A minibinder against a clostridial DUF4304 protein

Our starting design is a 63-residue, four-stranded minibinder that lays its first strand alongside a strand of the target, a DUF4304 domain-containing protein from Clostridia. Every structure and effect we discuss is a model's prediction, plausible but untested by experiment.

The target: MRKLIDAEVTLQTMKLVQMGAKVQVISSKMCYVKFDLSGFKVEYAYNINKHGNYFLERIAPYPLPLREFDREEAVIDIIAIDLEQFKNAIKSHNIEDFININRKLTQTIKKFEDLFLYYNVPTVENELIFNKLQEIDDEIELVKRTAQRIYFKKEPENL

The starting design: DVDDLKIGEAIVHISSVPIKDDDGNDVEIVVLQIFTKDKDGNIRKRVIIFKVKNGKLERLYAS

In silico complex, binder last:
Amino acid sequence: MRKLIDAEVTLQTMKLVQMGAKVQVISSKMCYVKFDLSGFKVEYAYNINKHGNYFLERIAPYPLPLREFDREEAVIDIIAIDLEQFKNAIKSHNIEDFININRKLTQTIKKFEDLFLYYNVPTVENELIFNKLQEIDDEIELVKRTAQRIYFKKEPENL
Amino acid sequence: DVDDLKIGEAIVHISSVPIKDDDGNDVEIVVLQIFTKDKDGNIRKRVIIFKVKNGKLERLYAS
Repeated sequence: MRKLIDAEVTLQTMKLVQMGAKVQVISSKMCYVKFDLSGFKVEYAYNINKHGNYFLERIAPYPLPLREFDREEAVIDIIAIDLEQFKNAIKSHNIEDFININRKLTQTIKKFEDLFLYYNVPTVENELIFNKLQEIDDEIELVKRTAQRIYFKKEPENL
Repeated sequence: DVDDLKIGEAIVHISSVPIKDDDGNDVEIVVLQIFTKDKDGNIRKRVIIFKVKNGKLERLYAS
């Protein structure tokens, strides 16, 4: 297990060195917290580093970097809000569809990255892909306008 | 120290934690943060998250 991690760190470091970077590797403690909401799992990872750069990642039901903050106490507050929102989302049913859609979006990002890195994608195809993404955004906006809102303690940051 | 990062330098910050999955298997969650300084002097961060289980490494996220 540790040997695989060391190999991956070496690989990332070597890529940066080949690009001309002078690389320093730093390690820190990480905390993992797991909640069971009546069979539905929500999992988080966060770290505290000596440079004051903290991160919070939701690992389950799907990976999402949440944000950086200045101290560990803010982590607990962010987690509490995220959990409350998941508790409400579970009540609205279709949580499986929510998870499936988010997994599909993640897969699509990986596919497009590979497409871009391995092929010379024509400009017209980039435009077509972008327009389809716009159609997805338009559907999200339509649902925002027409669906019942279930969480009022905070405004959505990205809608 | 990320604040001391110079153009042409990079920091690879690693965090990991061993956990048990729902089946009781040993798993390690690994978060890499890669800090670079661009030509404008802005610090850029890339995040990569891995799950290590049974000698297999799975990338969960990359920014």

Binder G8, A10, V12 and I14 make backbone hydrogen bonds along target K22 to S28. On one side, binder V30, F50 and V52 meet the target's first helix. On the other, binder V17, I29 and V31 cover the target's sheet around M30. Mutations always refer to the binder, and each mutant is compared with the best design so far, the reference.

Mutant 1 is D1E/A10F/V52P/L57M. D1 touches target H51 and A10 pairs with the target strand, while V52 rests on target M1, L4 and I5, and L57 on target E8. Predicted binding is weaker, and the model cannot place the binder reliably. Proline may distort its strand, or phenylalanine may crowd the pairing edge.

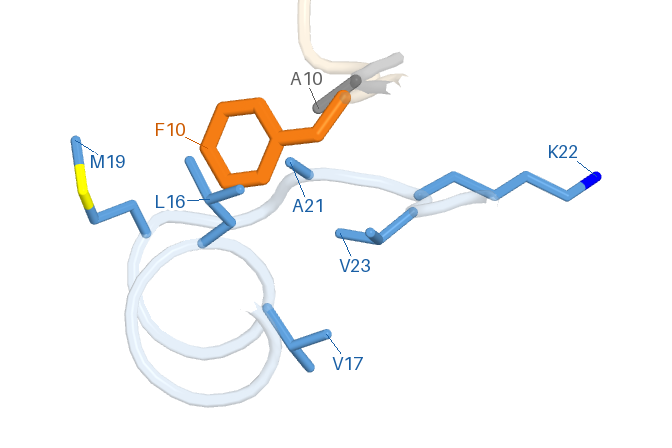
A10F, laid onto the earlier design's pose near target L16, A21 and V23, with the old side chain gray, the new one orange and target residues blue. In every panel, a dashed line is a polar contact in that particular model; some don't hold up in repeat predictions, and the text doesn't count them.

Mutant 2, V17L/I29L, alters two residues lying against target M30 and Y32. The prediction is essentially unchanged, so the pair is tolerated but not kept. Both leucines hold those contacts, L17 adding target C31 and L29 target I59. This patch seems to accept more than one aliphatic shape.

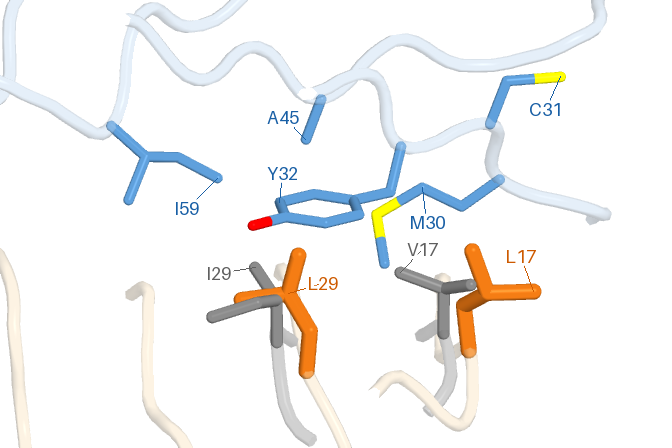
V17L and I29L beside target M30, C31, Y32 and I59.

Mutant 3 is V17N/Q33H. V17 again starts on target M30 and Y32, and Q33 lies against target F55. This one comes out ahead in the prediction and becomes the reference. N17 keeps its neighbors and hydrogen-bonds to the backbone of target M30, while H33 stays on target F55 and hydrogen-bonds to target E57. Binder K20 also gains a backbone bond to target K34. Adding polar partners while preserving packing probably helps, though we cannot divide the credit.

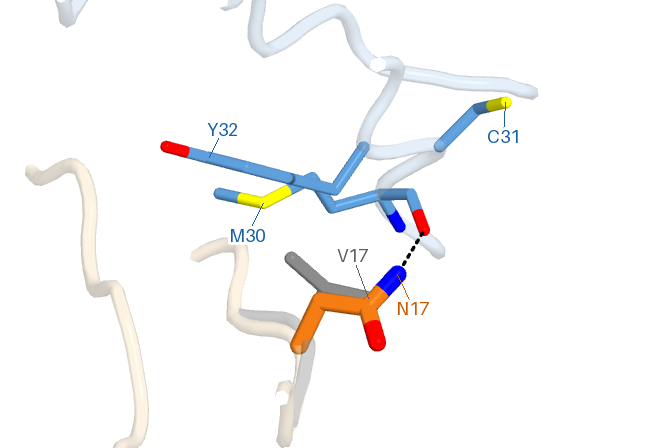
V17N with target M30, C31 and Y32.

Mutant 4, E9W/V27W, replaces residues that only graze the target, E9 at its K22 and V27 at its M1. The pair is predicted to impair binding. W9 now lies on target K22 and W27 on target Y32, but binder K20 loses its backbone bond. The large rings may gain surface at the cost of fit nearby.

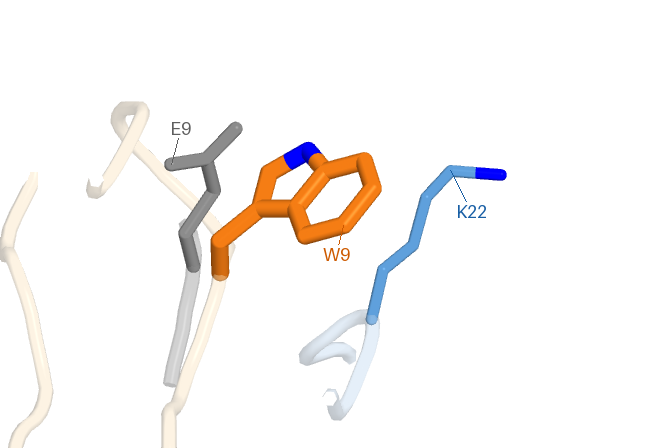
E9W next to target K22.

Mutant 5 is L32K/L60V. L32 sits just within reach of target E8, V9 and Q12, and L60 touches target P63. The changes are predicted to destabilize the complex severely, leaving no dependable arrangement. Despite the nearby glutamate, lysine may bring a charge into space that needs to stay nonpolar, although the shorter V60 could contribute too.

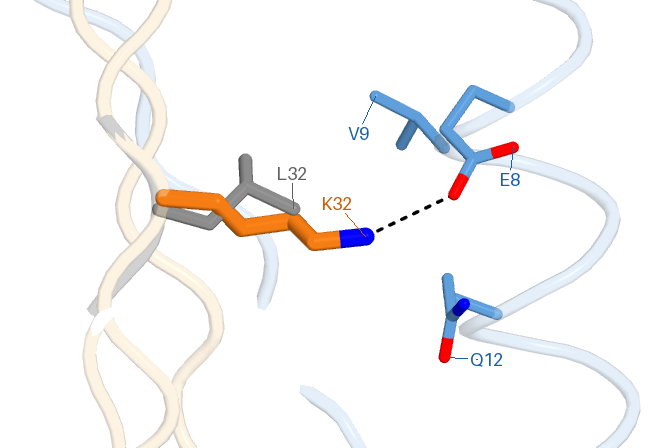
L32K near target E8, V9 and Q12.

Mutant 6, I19Y/K45Q, changes I19, which leans on target Y32, and K45, which forms a salt bridge with target E68. It comes out behind in the prediction. Y19 stays on target Y32, but neutral Q45 only brushes target F55 and F69, and binder K20 loses its backbone bond. The missing salt bridge is a plausible cause.

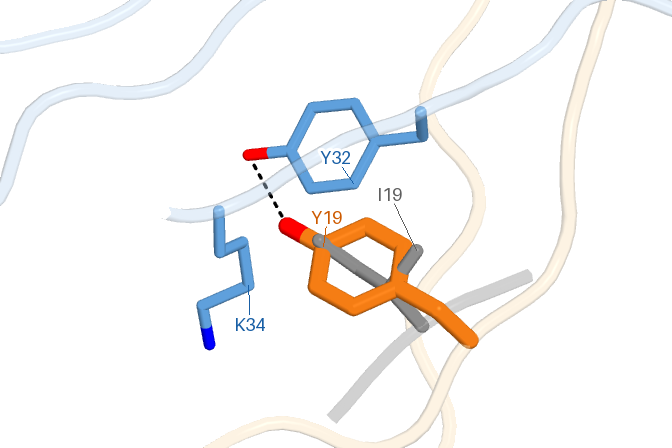
I19Y beside target Y32 and K34.

Mutant 7 is A10P/I11V/V27H/L57I. A10 pairs with target K22 and Q24 and touches target L16, and I11 rests on target I26. V27 skims target M1, and L57 meets target E8. Predicted binding is far weaker, with no credible docking. Proline is the natural suspect, since it lacks the backbone NH used in strand pairing, but it is not tested alone.

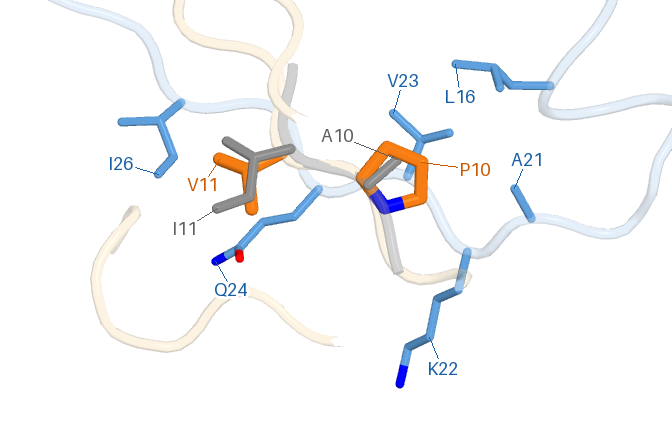
A10P and I11V along target K22, V23, Q24 and I26.

Mutant 8, E9R/S15Q, changes E9, at the fringe of target K22, and S15, against target M30. The combination is predicted to be damaging. R9 remains marginal, while Q15 keeps target M30 and reaches target N47. The contacts offer little explanation, though a positive arginine near a lysine may be unfavorable.

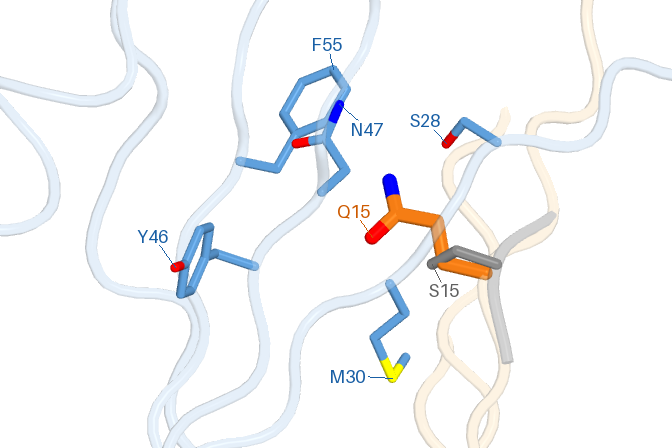
S15Q among target S28, M30, N47 and F55.

Mutant 9 is I11L/E28D/V31N/F50K. I11 contacts target I26, E28 target M1 and I5, V31 target M30 and E57, and F50 target E8. The mutant falls far behind in the prediction, and its placement is uncertain. Making V31 and F50 polar probably removes useful nonpolar surface, and asparagine and aspartate generally suit strands poorly.

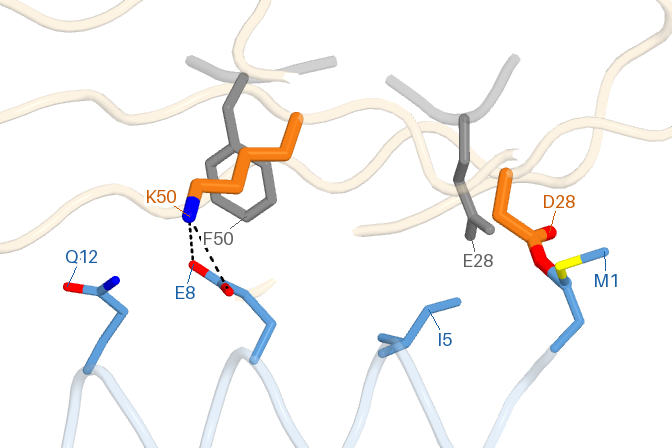
E28D and F50K facing target M1, I5, E8 and Q12.

Mutant 10, R46N/I48L/V52R/L57I, concerns the side facing the target's helix. R46 lies near target Q12 and I48 touches it, V52 covers target M1, L4 and I5, and L57 meets target E8. These mutations are predicted to impair binding. Of the four, only L48 keeps steady contact, and binder E28 and I34 also lose contacts with the helix. The loss of nonpolar cover there likely matters.

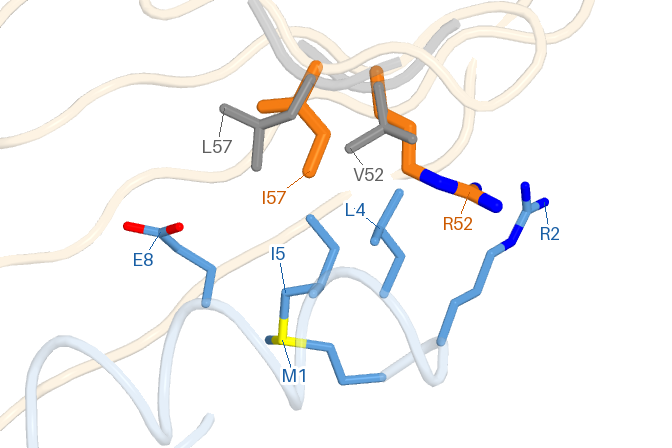
V52R and L57I by target M1, L4, I5 and E8.

Mutant 11 is I11M/V52F, with I11 starting on target I26 and V52 on target M1, L4 and I5. Predicted binding is weaker. Yet both replacements keep those partners, and binder S16 gains a hydrogen bond to target R2, so contacts do not explain the result. Perhaps the original beta-branched residues support their strands better.

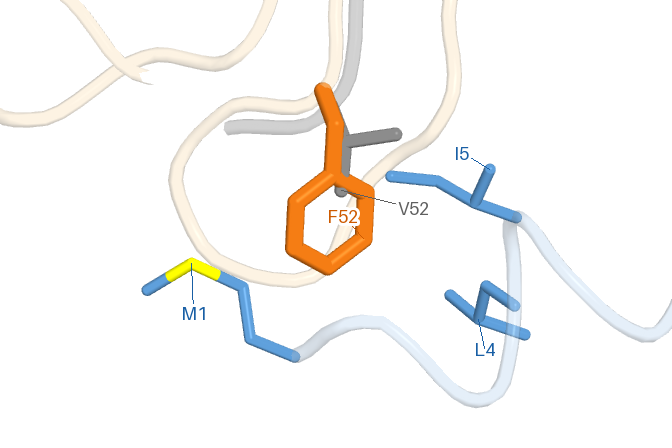
V52F against target M1, L4 and I5.

Mutant 12 is H13Y/I14V. H13 touches target I26, N47 and F55 and hydrogen-bonds to target S28. I14 pairs with the target backbone and contacts target S27. The pair is predicted to stabilize the complex, and we carry it forward. Y13 stays on target I26 and F55 without the bond to target S28, while V14 preserves the pairing and meets target V9. A larger ring and a smaller branched neighbor may fit these nonpolar surfaces better.

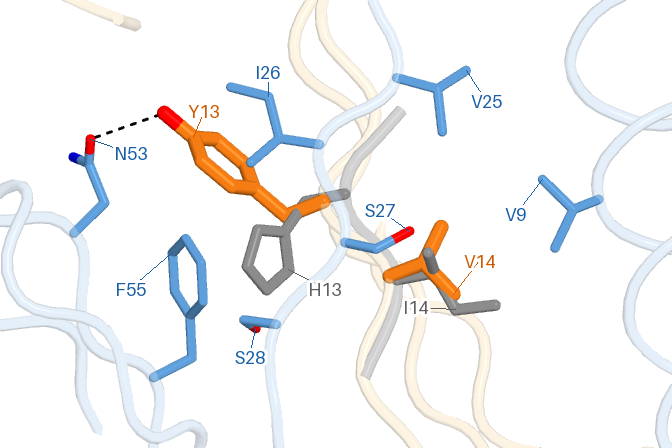
H13Y and I14V with target V9, I26, S28 and F55.

Mutant 13 is V2I/V12I/E28L/V30A. V2 has no lasting contact, and V12 pairs with the target strand and touches target V25. E28 lies on target M1 and I5, with a salt bridge to target R2, and V30 also meets target I5. The set is predicted to be advantageous and becomes the reference. I12 keeps the pairing and reaches target Q12, T13, L16 and V23. I2 finds target N53, L28 keeps target M1, A30 keeps target I5, and binder L32 settles on target V9. Fuller packing between the target's helix and strand may outweigh the lost salt bridge, though no mutation is isolated.

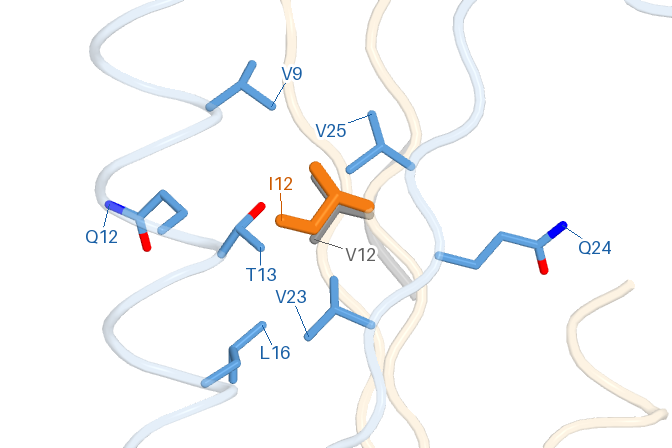
V12I among target Q12, T13, L16 and V23.

Mutant 14, L28V/V52S, shortens L28, on target M1, and V52, on target M1, L4 and I5. It is predicted to be strongly damaging. The binder shifts, V28 moving onto target R2 and I5 and S52 retaining only target I5. Binder I12 also leaves target Q12 and L16. These two positions may together anchor the start of the helix.

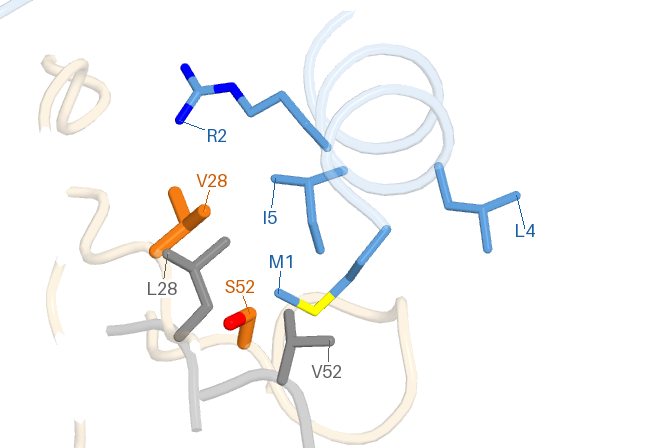
L28V and V52S near target M1, R2, L4 and I5.

Mutant 15, N17V/L28E, restores two original residues. N17 hydrogen-bonds to the backbone of target M30, and L28 touches target M1. The prediction puts this mutant behind. V17 still meets target M30 and Y32 but cannot make the side-chain bond, and E28 contacts target M1 and I5 without regaining its salt bridge. This supports keeping N17 and L28, without telling us which matters more.

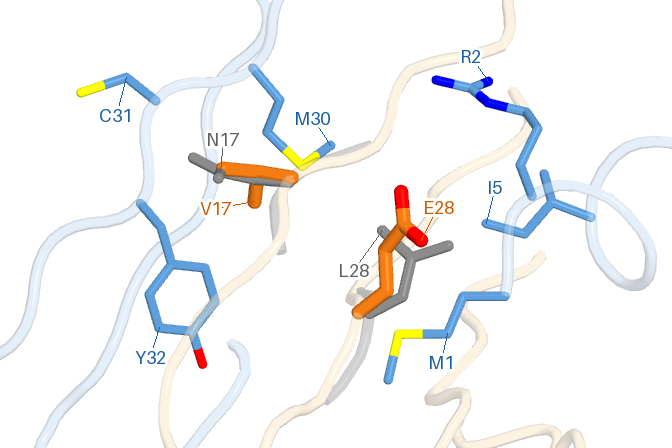
N17V and L28E with target M1, I5, M30 and Y32.

Mutant 16 is A10K/G55M. A10 pairs with target K22 and Q24, and G55 sits in a loop, just reaching target L4. Predicted binding is much weaker, and no reliable complex emerges. Lysine may fit badly near target L16, or the loop may need glycine's flexibility.

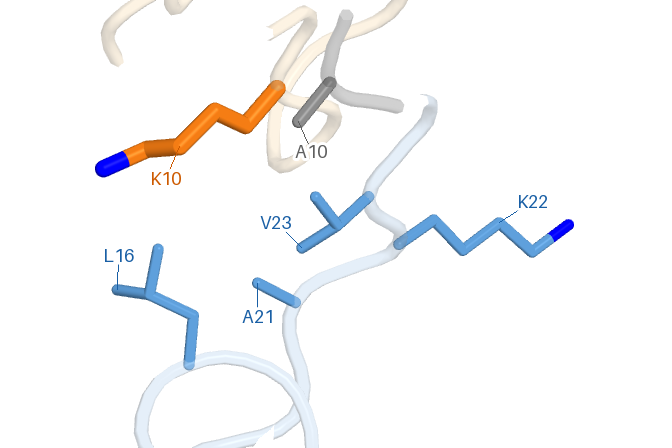
A10K near target L16, A21, K22 and V23.

The best design overall is mutant 13, which carries V17N/Q33H, H13Y/I14V and V2I/V12I/E28L/V30A. It comes out far ahead of the start in the prediction, with a confidently modelled interface.

Its sequence: DIDDLKIGEAIIYVSSNPIKDDDGNDVLIAVLHIFTKDKDGNIRKRVIIFKVKNGKLERLYAS

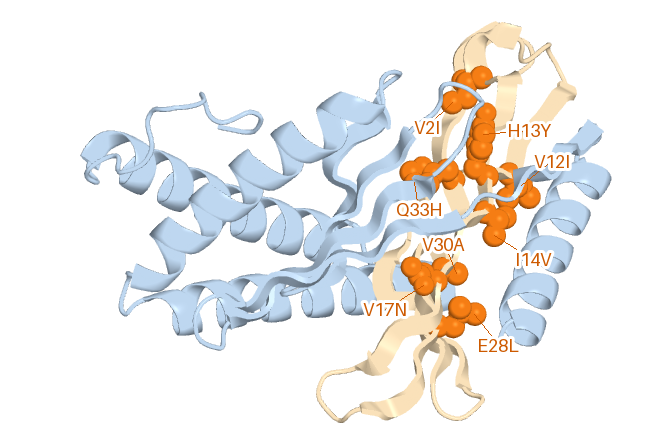
The final complex, with the target pale blue, the binder pale orange and side chains that differ from the start as orange spheres.

So what does this target want? The predictions favor a binder strand paired along target K22 to S28, with small A10, beta-branched I11, I12 and V14, and aromatic Y13 over target I26 and F55. Against the target's helix, they favor nonpolar binder residues L28, A30, L32, F50, V52 and L57. Across its sheet, they favor aliphatic I29 and V31 with well-placed polar groups: binder N17 to the backbone of target M30, H33 to target E57, and K45 to target E68.

The predictions argue against proline in the strands, long or bulky residues at binder position 10, charges at 32 and 50, and tryptophans at the margins. Every mutant that replaces A10, I11 or V52 falls behind. Since mutations always arrive together, these preferences are firmer for combinations than for any single position.